# Redesigning a nanobody against a STAS domain-containing protein

Our target is a STAS domain-containing protein from Rhodospirillales.

Target sequence: MQAAERTYPVDVPGVGHFVFRKRLIRDQIRIQAEAVRITGGPTDDPDLKDISLAMATLIVLIKEAPAGWNVEYLDPLDRDVSAELWKVFGALRVAEDRFRGGA

Starting nanobody, numbered sequentially along its chain: QVQLQESGGGLVQPGGSLRLSCAASGRTSNPKAMSWFRQAPGKEREFVATALKSDGGNFYADSVQGRFTVSRDNAKNTVYLQMNSLKPEDTAVYYCAISLSYADFFDAQYWGQGTQVTVSS

Computed backbone of the complex, before any changes:
């Protein structure tokens, strides 16, 4: 009794082609755990919390990424790298919005 | 308490332009994402555009890409929506919304009252 994994492609301008998994409730649990792992425990820096959640989301939901691209090699404290993080994360969230309303 | 004040709505002919603005005030200053949504009668509210505070840029729904431009003035906590080449299907109540997190900009916590945009010949 396991649902088939759904995936969908997203082209991120300036970065490349990705394939993402459709987010399930179990993925939300994994994302929260992964964000804590990325920060090495609790943090009170709201920007670091935000970045770690975005990185965790990409770690859990990326099925395929461009060759050589890996979210875990992005330094969350490097502003140029953070802009690429938000480009990819934003594209994911826009694509996820297409599933609202049952589509 | 957070207050969002939209303005700039109105009646315009197809092909015309409007500029919406929305200022955020109160406890939640300098939000990480400021967004526009719209709702046409009998339809569910849909995403239109988001401006992130960071260099991550702006994002648009497919239906408005290339016609609408979102921008923000962080010093004023104000988001703008320049709507060009308007079509009758753009007719809706447009809502301003803000998020306190980049990661949750579709799950905005605060919403404005909305401003009506009507595109008709």

Every structure and effect here comes from computation, and none from experiment.

## K32Y

We begin in CDR1, where the nanobody's K32 forms salt bridges with the target's D47 and D50, and swap it for tyrosine. Predicted affinity decreases sharply against the reference, our best design so far, which for now is the starting one. The mutant has no reliable placement on the target. A neutral ring cannot pair with two carboxylates as lysine does, so the lost charge is a likely cause.

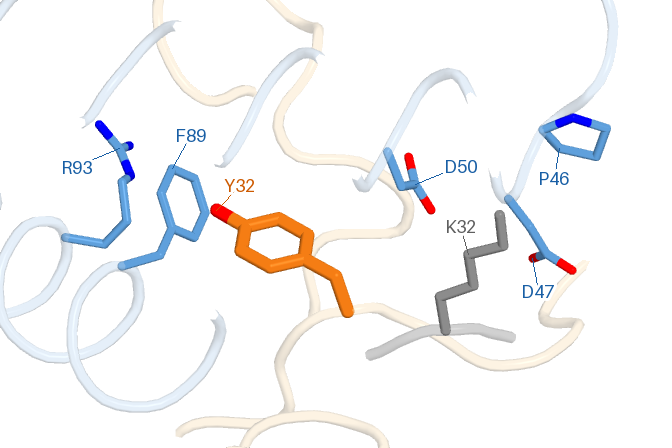
K32Y near the target's D47 and D50, with the old side chain in gray, the new one in orange and target residues in blue. Only one of the repeated predictions is pictured each time, with dashes for its possible hydrogen bonds; a bond that most other predictions lack is treated as absent in the text.

## Y102R

Now to CDR3. Y102 lies against the target's D50 and W86, with a backbone hydrogen bond to D50. With arginine here, predicted affinity is essentially unchanged. R102 keeps the backbone bond and the W86 contact, and forms a salt bridge with D50. Perhaps the new charge pair only repays the loss of the ring. We keep tyrosine.

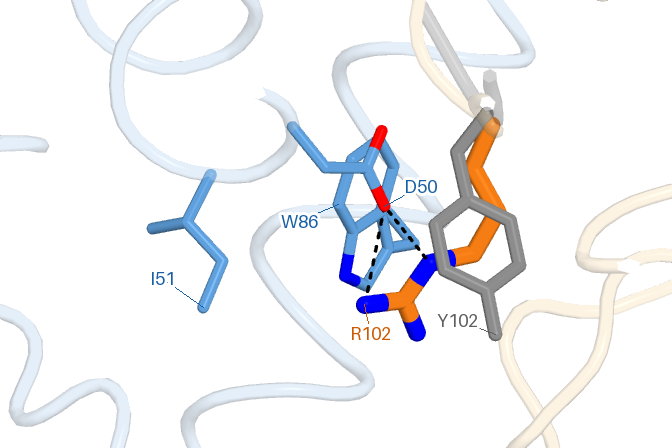
Y102R beside the target's D50, I51 and W86.

## D55T and Y102R

This mutant pairs that arginine with a swap at D55 in CDR2, which only grazes the target's R79 and A83. It is neither a better nor a poorer predicted binder. T55 settles against A83 and R102 again pairs with D50, but the nanobody's F106 loses its packing on the target's V94. The gains and losses may cancel, and the reference stands.

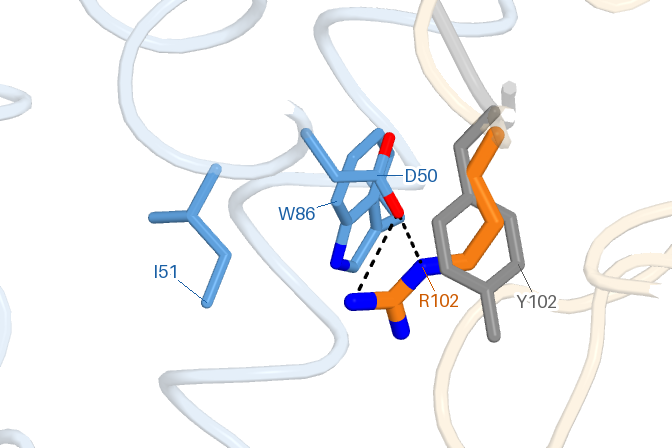
Y102R with the target's D50, I51 and W86.

## F59Y

F59, in CDR2, rests on the target's K87, G90 and V94. Tyrosine adds just a hydroxyl, and the result is a much poorer predicted binder, with no convincing bound arrangement. The ring probably fits this stretch of helix closely, leaving neither room nor a partner for a polar tip.

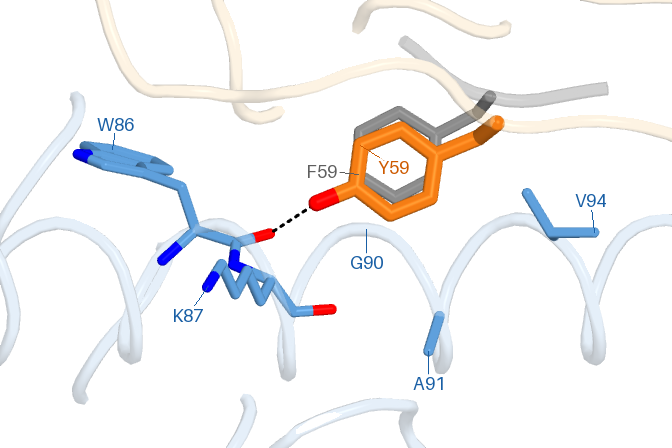
F59Y facing the target's K87, G90, A91 and V94.

## S101A and A103T

Next come two CDR3 swaps. S101 hydrogen-bonds to the target's D50, while A103 bonds to D50 through its backbone and touches L53 and F89. Predicted affinity increases, and this mutant becomes the reference.

A101 now only brushes D50. T103, however, keeps the backbone bond, adds another hydrogen bond to D50, and packs against the target's D50, L53, A54, W86 and F89. The nanobody's F59 also reaches A91. Threonine seems well suited, with a hydroxyl for the acid and a methyl for the nonpolar neighbours, though we cannot divide the credit between the swaps.

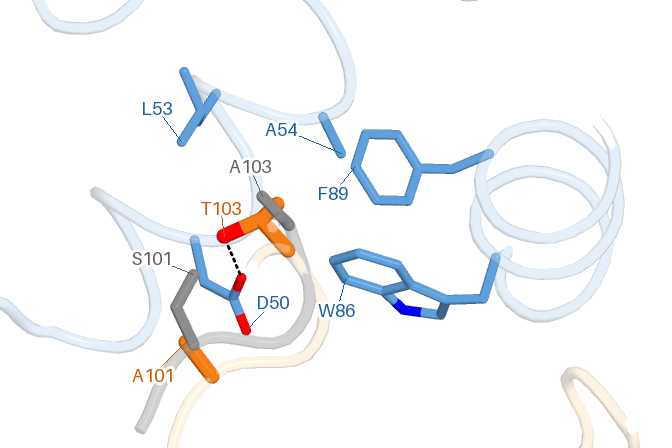
S101A and A103T among the target's D50, L53, A54, W86 and F89.

## F106N

Further along CDR3, F106 lies across the target's R93, V94 and D97. Swapping in asparagine gives a poorer predicted binder. N106 makes only glancing contact with R93 and D97. Although those residues are charged, their side chains also offer carbon to pack against, and a short polar amide probably covers too little of it.

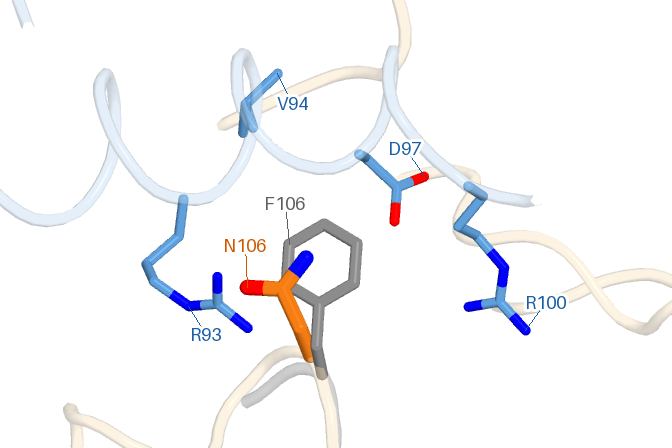
F106N opposite the target's R93, V94, D97 and R100.

## S54F and Y102L

The nanobody's S54, in CDR2, just brushes the target's W86, while Y102 packs on W86 and D50. With both swapped, predicted affinity decreases. F54 does reach W86, and L102 still touches both partners. But the backbone bond from position 102 to D50 is gone, as are T103's hydrogen bonds to it. Either swap may have shifted CDR3, and the extra packing seems not to compensate.

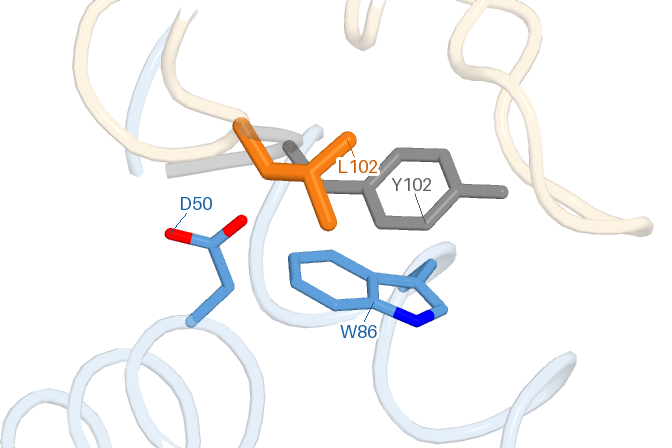
Y102L next to the target's D50 and W86.

## G56L and Y102D

G56, in CDR2, sits at the fringe of the target's A83, W86 and K87. It becomes leucine, while Y102, on D50 and W86, becomes aspartate. This is a far poorer predicted binder, and no dependable complex emerges. Aspartate would put a negative charge beside D50, and leucine could crowd a turn built around glycine. Either might be responsible.

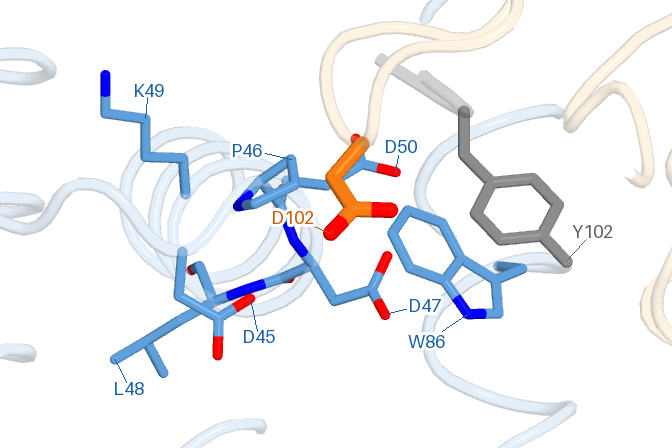
Y102D, laid onto the reference's pose, near the target's D47, K49, D50 and W86.

## G56R and F59Y

Here that same glycine becomes arginine, and F59, which now covers the target's K87, G90, A91 and V94, becomes tyrosine. We see a steep decrease in predicted affinity, with the nanobody's position left uncertain. F59Y did this alone in the starting design, so we learn little about the arginine.

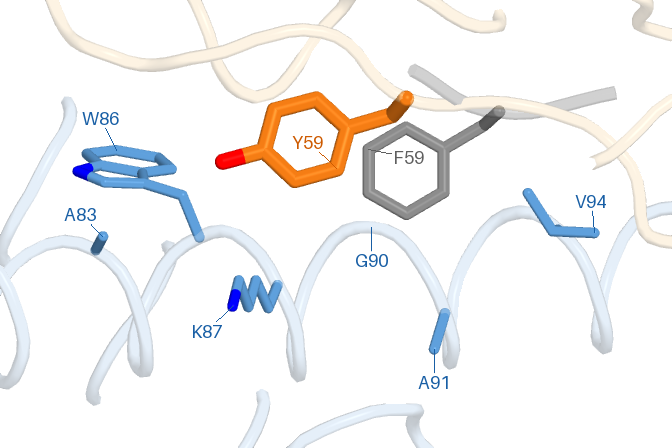
F59Y with the target's W86, K87, G90, A91 and V94.

## S54P and D55T

These CDR2 neighbours touch the target only lightly, S54 at W86 and D55 at A83 and K87. The double mutant is a poorer predicted binder. P54 makes no lasting contact, and T55 grazes the same residues as aspartate did. D55T appeared earlier in a neutral pair, so suspicion falls on proline restricting the loop, though nothing isolates it.

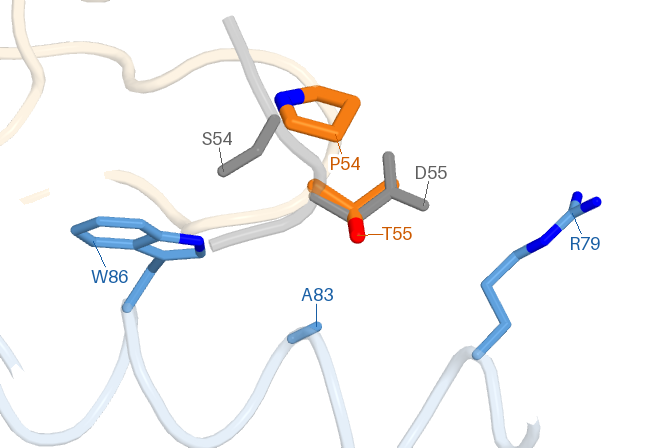
S54P and D55T near the target's R79, A83 and W86.

## F105L and F106Y

Now we swap both phenylalanines of CDR3. F105 sits on the target's G90 and R93, and F106 on R93, V94 and D97. Predicted affinity decreases greatly, and the mutant finds no settled way to bind. Glycine leaves a flat patch on a helix, which a ring may cover better than leucine does. The added hydroxyl at 106 could also be at fault.

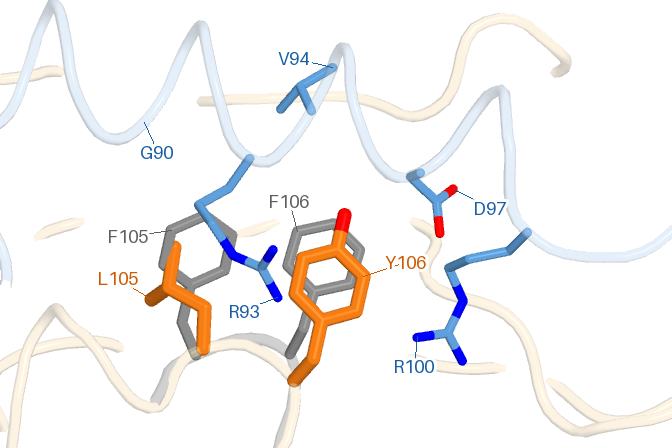
F105L and F106Y along the target's G90, R93, V94 and D97.

## G56E

This time G56, at the edge of the target's A83, W86 and K87, is swapped alone. Glutamate makes it a poorer predicted binder. E56 merely skims K87 and forms no salt bridge. Perhaps a long side chain is awkward in this turn, but the contacts don't settle it.

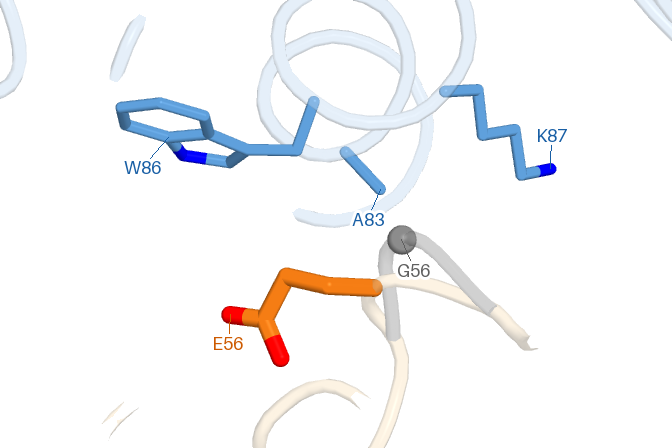
G56E beside the target's A83, W86 and K87.

## F106L

We return to F106, on the target's R93, V94 and D97, and try leucine. The mutant is a better predicted binder and takes over as the reference. L106 stays on R93 and D97, while its neighbour F105 now packs on V94. Compare this with asparagine, similar in size but polar. The position seems to favor nonpolar bulk, and a smaller hydrophobe may let F105 sit more snugly.

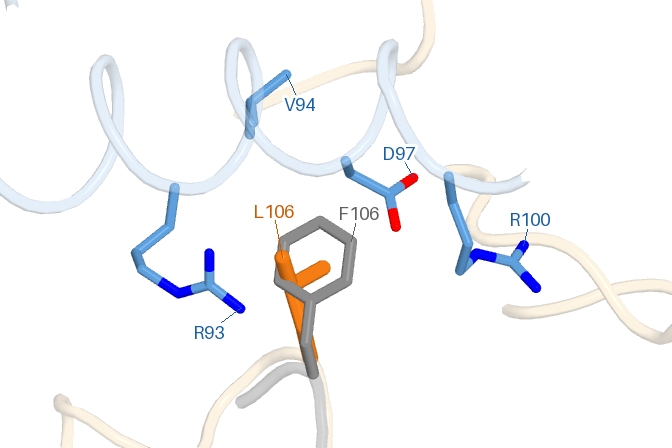
F106L against the target's R93, V94, D97 and R100.

## L52F and D55V

Back in CDR2, L52 only grazes the target's W86, and D55 does the same at A83 and K87. With these swaps, predicted affinity increases, and we carry both forward in a new reference. F52 packs on W86 and G90, V55 stays peripheral, and the nanobody's A101 closes onto D50. The larger ring plausibly fills space that leucine left open, although removing the charge at 55 may contribute too.

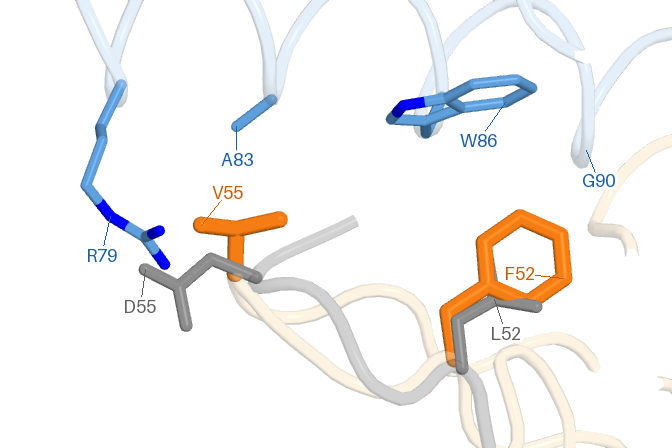
L52F and D55V with the target's R79, A83, W86 and G90.

## K53V and G56D

The nanobody's K53, also in CDR2, has no lasting target contact, and G56 now brushes only the target's K87. Swapping both leaves predicted affinity about where it was, so we keep neither.

V53 stays clear of the target, and D56 skims A83 and K87. The nanobody's V55 and T103 gain packing on W86, and its E44 pairs with the target's R100, but F52 loses G90. These shifts seem to balance. Notice that, in this setting at least, position 56 can do without glycine.

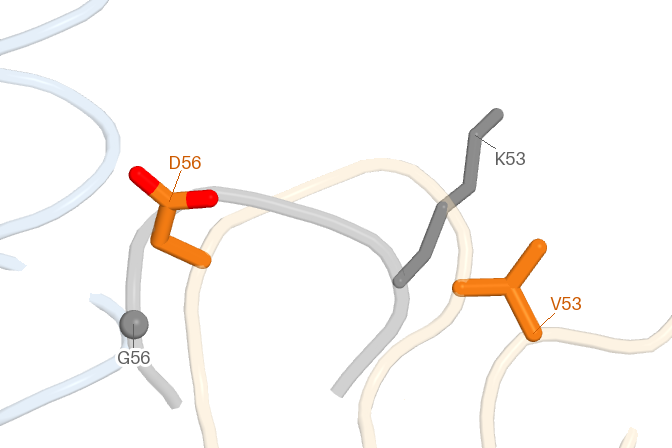
K53V and G56D, with no target residue close enough to be drawn.

## G57A and D104Q

Neither G57 in CDR2 nor D104 in CDR3 holds a steady contact with the target. The mutant is an equally good predicted binder, and the reference stays. A57 reaches the target's K87, while Q104 remains uninvolved. The nanobody's E44 again pairs with the target's R100, but A101 eases off D50, so this may be another even trade.

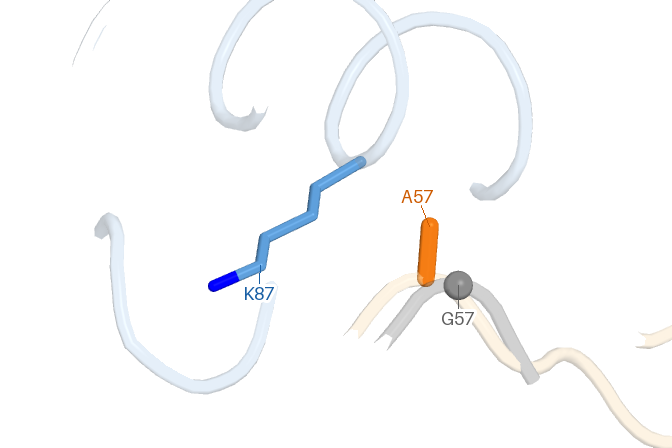
G57A beside the target's K87.

## S99A and Q109D

S99 and Q109 sit at either end of CDR3, and neither engages the target. We see no real change in predicted affinity. A99 and D109 make no steady contact either, which probably explains it, and we leave both swaps behind.

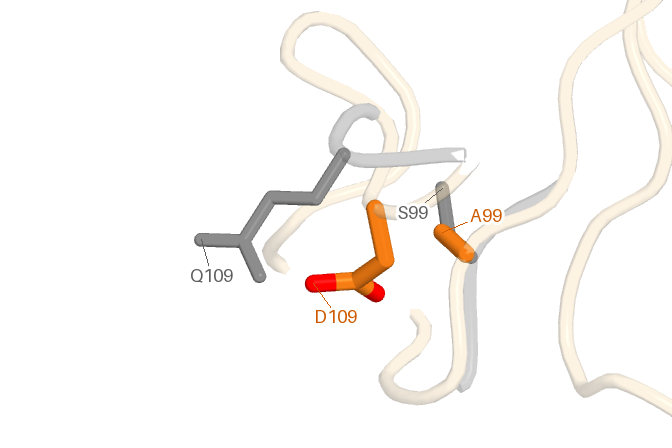
S99A and Q109D, with no target residue near enough to be shown.

## F52L and F105N

F52 packs on the target's W86 and G90, and F105 on G90, R93 and V94. Swapping both rings gives a much poorer predicted binder, without a credible bound structure. Earlier references held their position with leucine at 52, so the likelier cause is asparagine at 105, a small polar group on a largely nonpolar patch. The two losses may also compound.

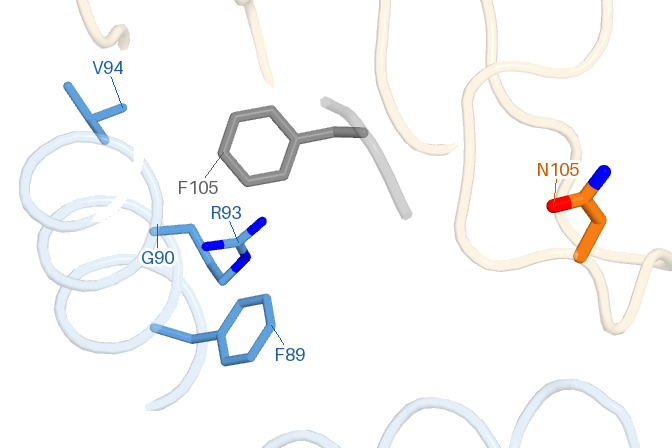
F105N, laid onto the reference's pose, near the target's F89, G90, R93 and V94.

## S54N

In the current reference, the nanobody's S54 has no steady target contact. With asparagine, predicted affinity holds about level. N54 doesn't engage the target either, and F52 loses its packing on G90, apparently at little cost. We keep serine.

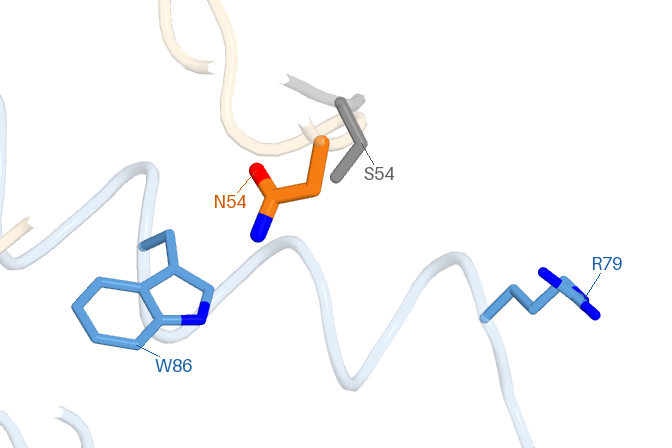
S54N near the target's R79 and W86.

## What this target wants from a binder

The best design carries L52F, D55V, S101A, A103T and F106L. It is a far better predicted binder than the starting nanobody, and its interface is modelled with confidence.

Final sequence: QVQLQESGGGLVQPGGSLRLSCAASGRTSNPKAMSWFRQAPGKEREFVATAFKSVGGNFYADSVQGRFTVSRDNAKNTVYLQMNSLKPEDTAVYYCAISLAYTDFLDAQYWGQGTQVTVSS

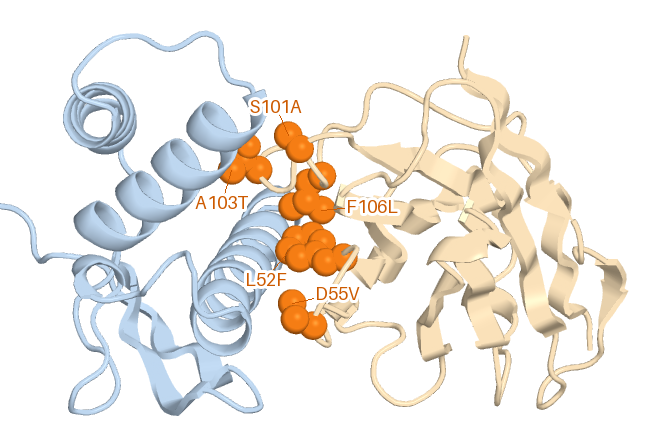
The final complex, with the target in pale blue, the nanobody in pale orange and the side chains that differ from the start as orange spheres.

The site is helical, and at its acidic end the predictions favor a positive charge and hydrogen-bond donors. The nanobody's K32 pairs with the target's D47, while the backbones of Y102 and T103 bond to D50. Position 102 accepts tyrosine or arginine. Threonine at 103, introduced with alanine at 101, adds a further bond to D50 and packs on the target's L53, A54 and F89.

Across the target's W86, G90 and V94, the predictions favor nonpolar rings: phenylalanines at nanobody positions 59 and 105, and at 52, where it arrived together with V55. The framework's F47 also rests on V94. Leucine is preferred at 106, against the target's R93 and D97, and the framework's D62 forms a salt bridge with the target's R98.

The predictions argue against tyrosine at nanobody positions 32 and 59, glutamate at 56 and asparagine at 106. With less certainty, because these swaps came in pairs, they also disfavor leucine or aspartate at 102, proline at 54 and losing the ring at 105. Swaps at 53, 57, 99, 104 and 109 bring no predicted gain, and a new contact seems to help only when the existing hold on D50 and the nonpolar patch survives.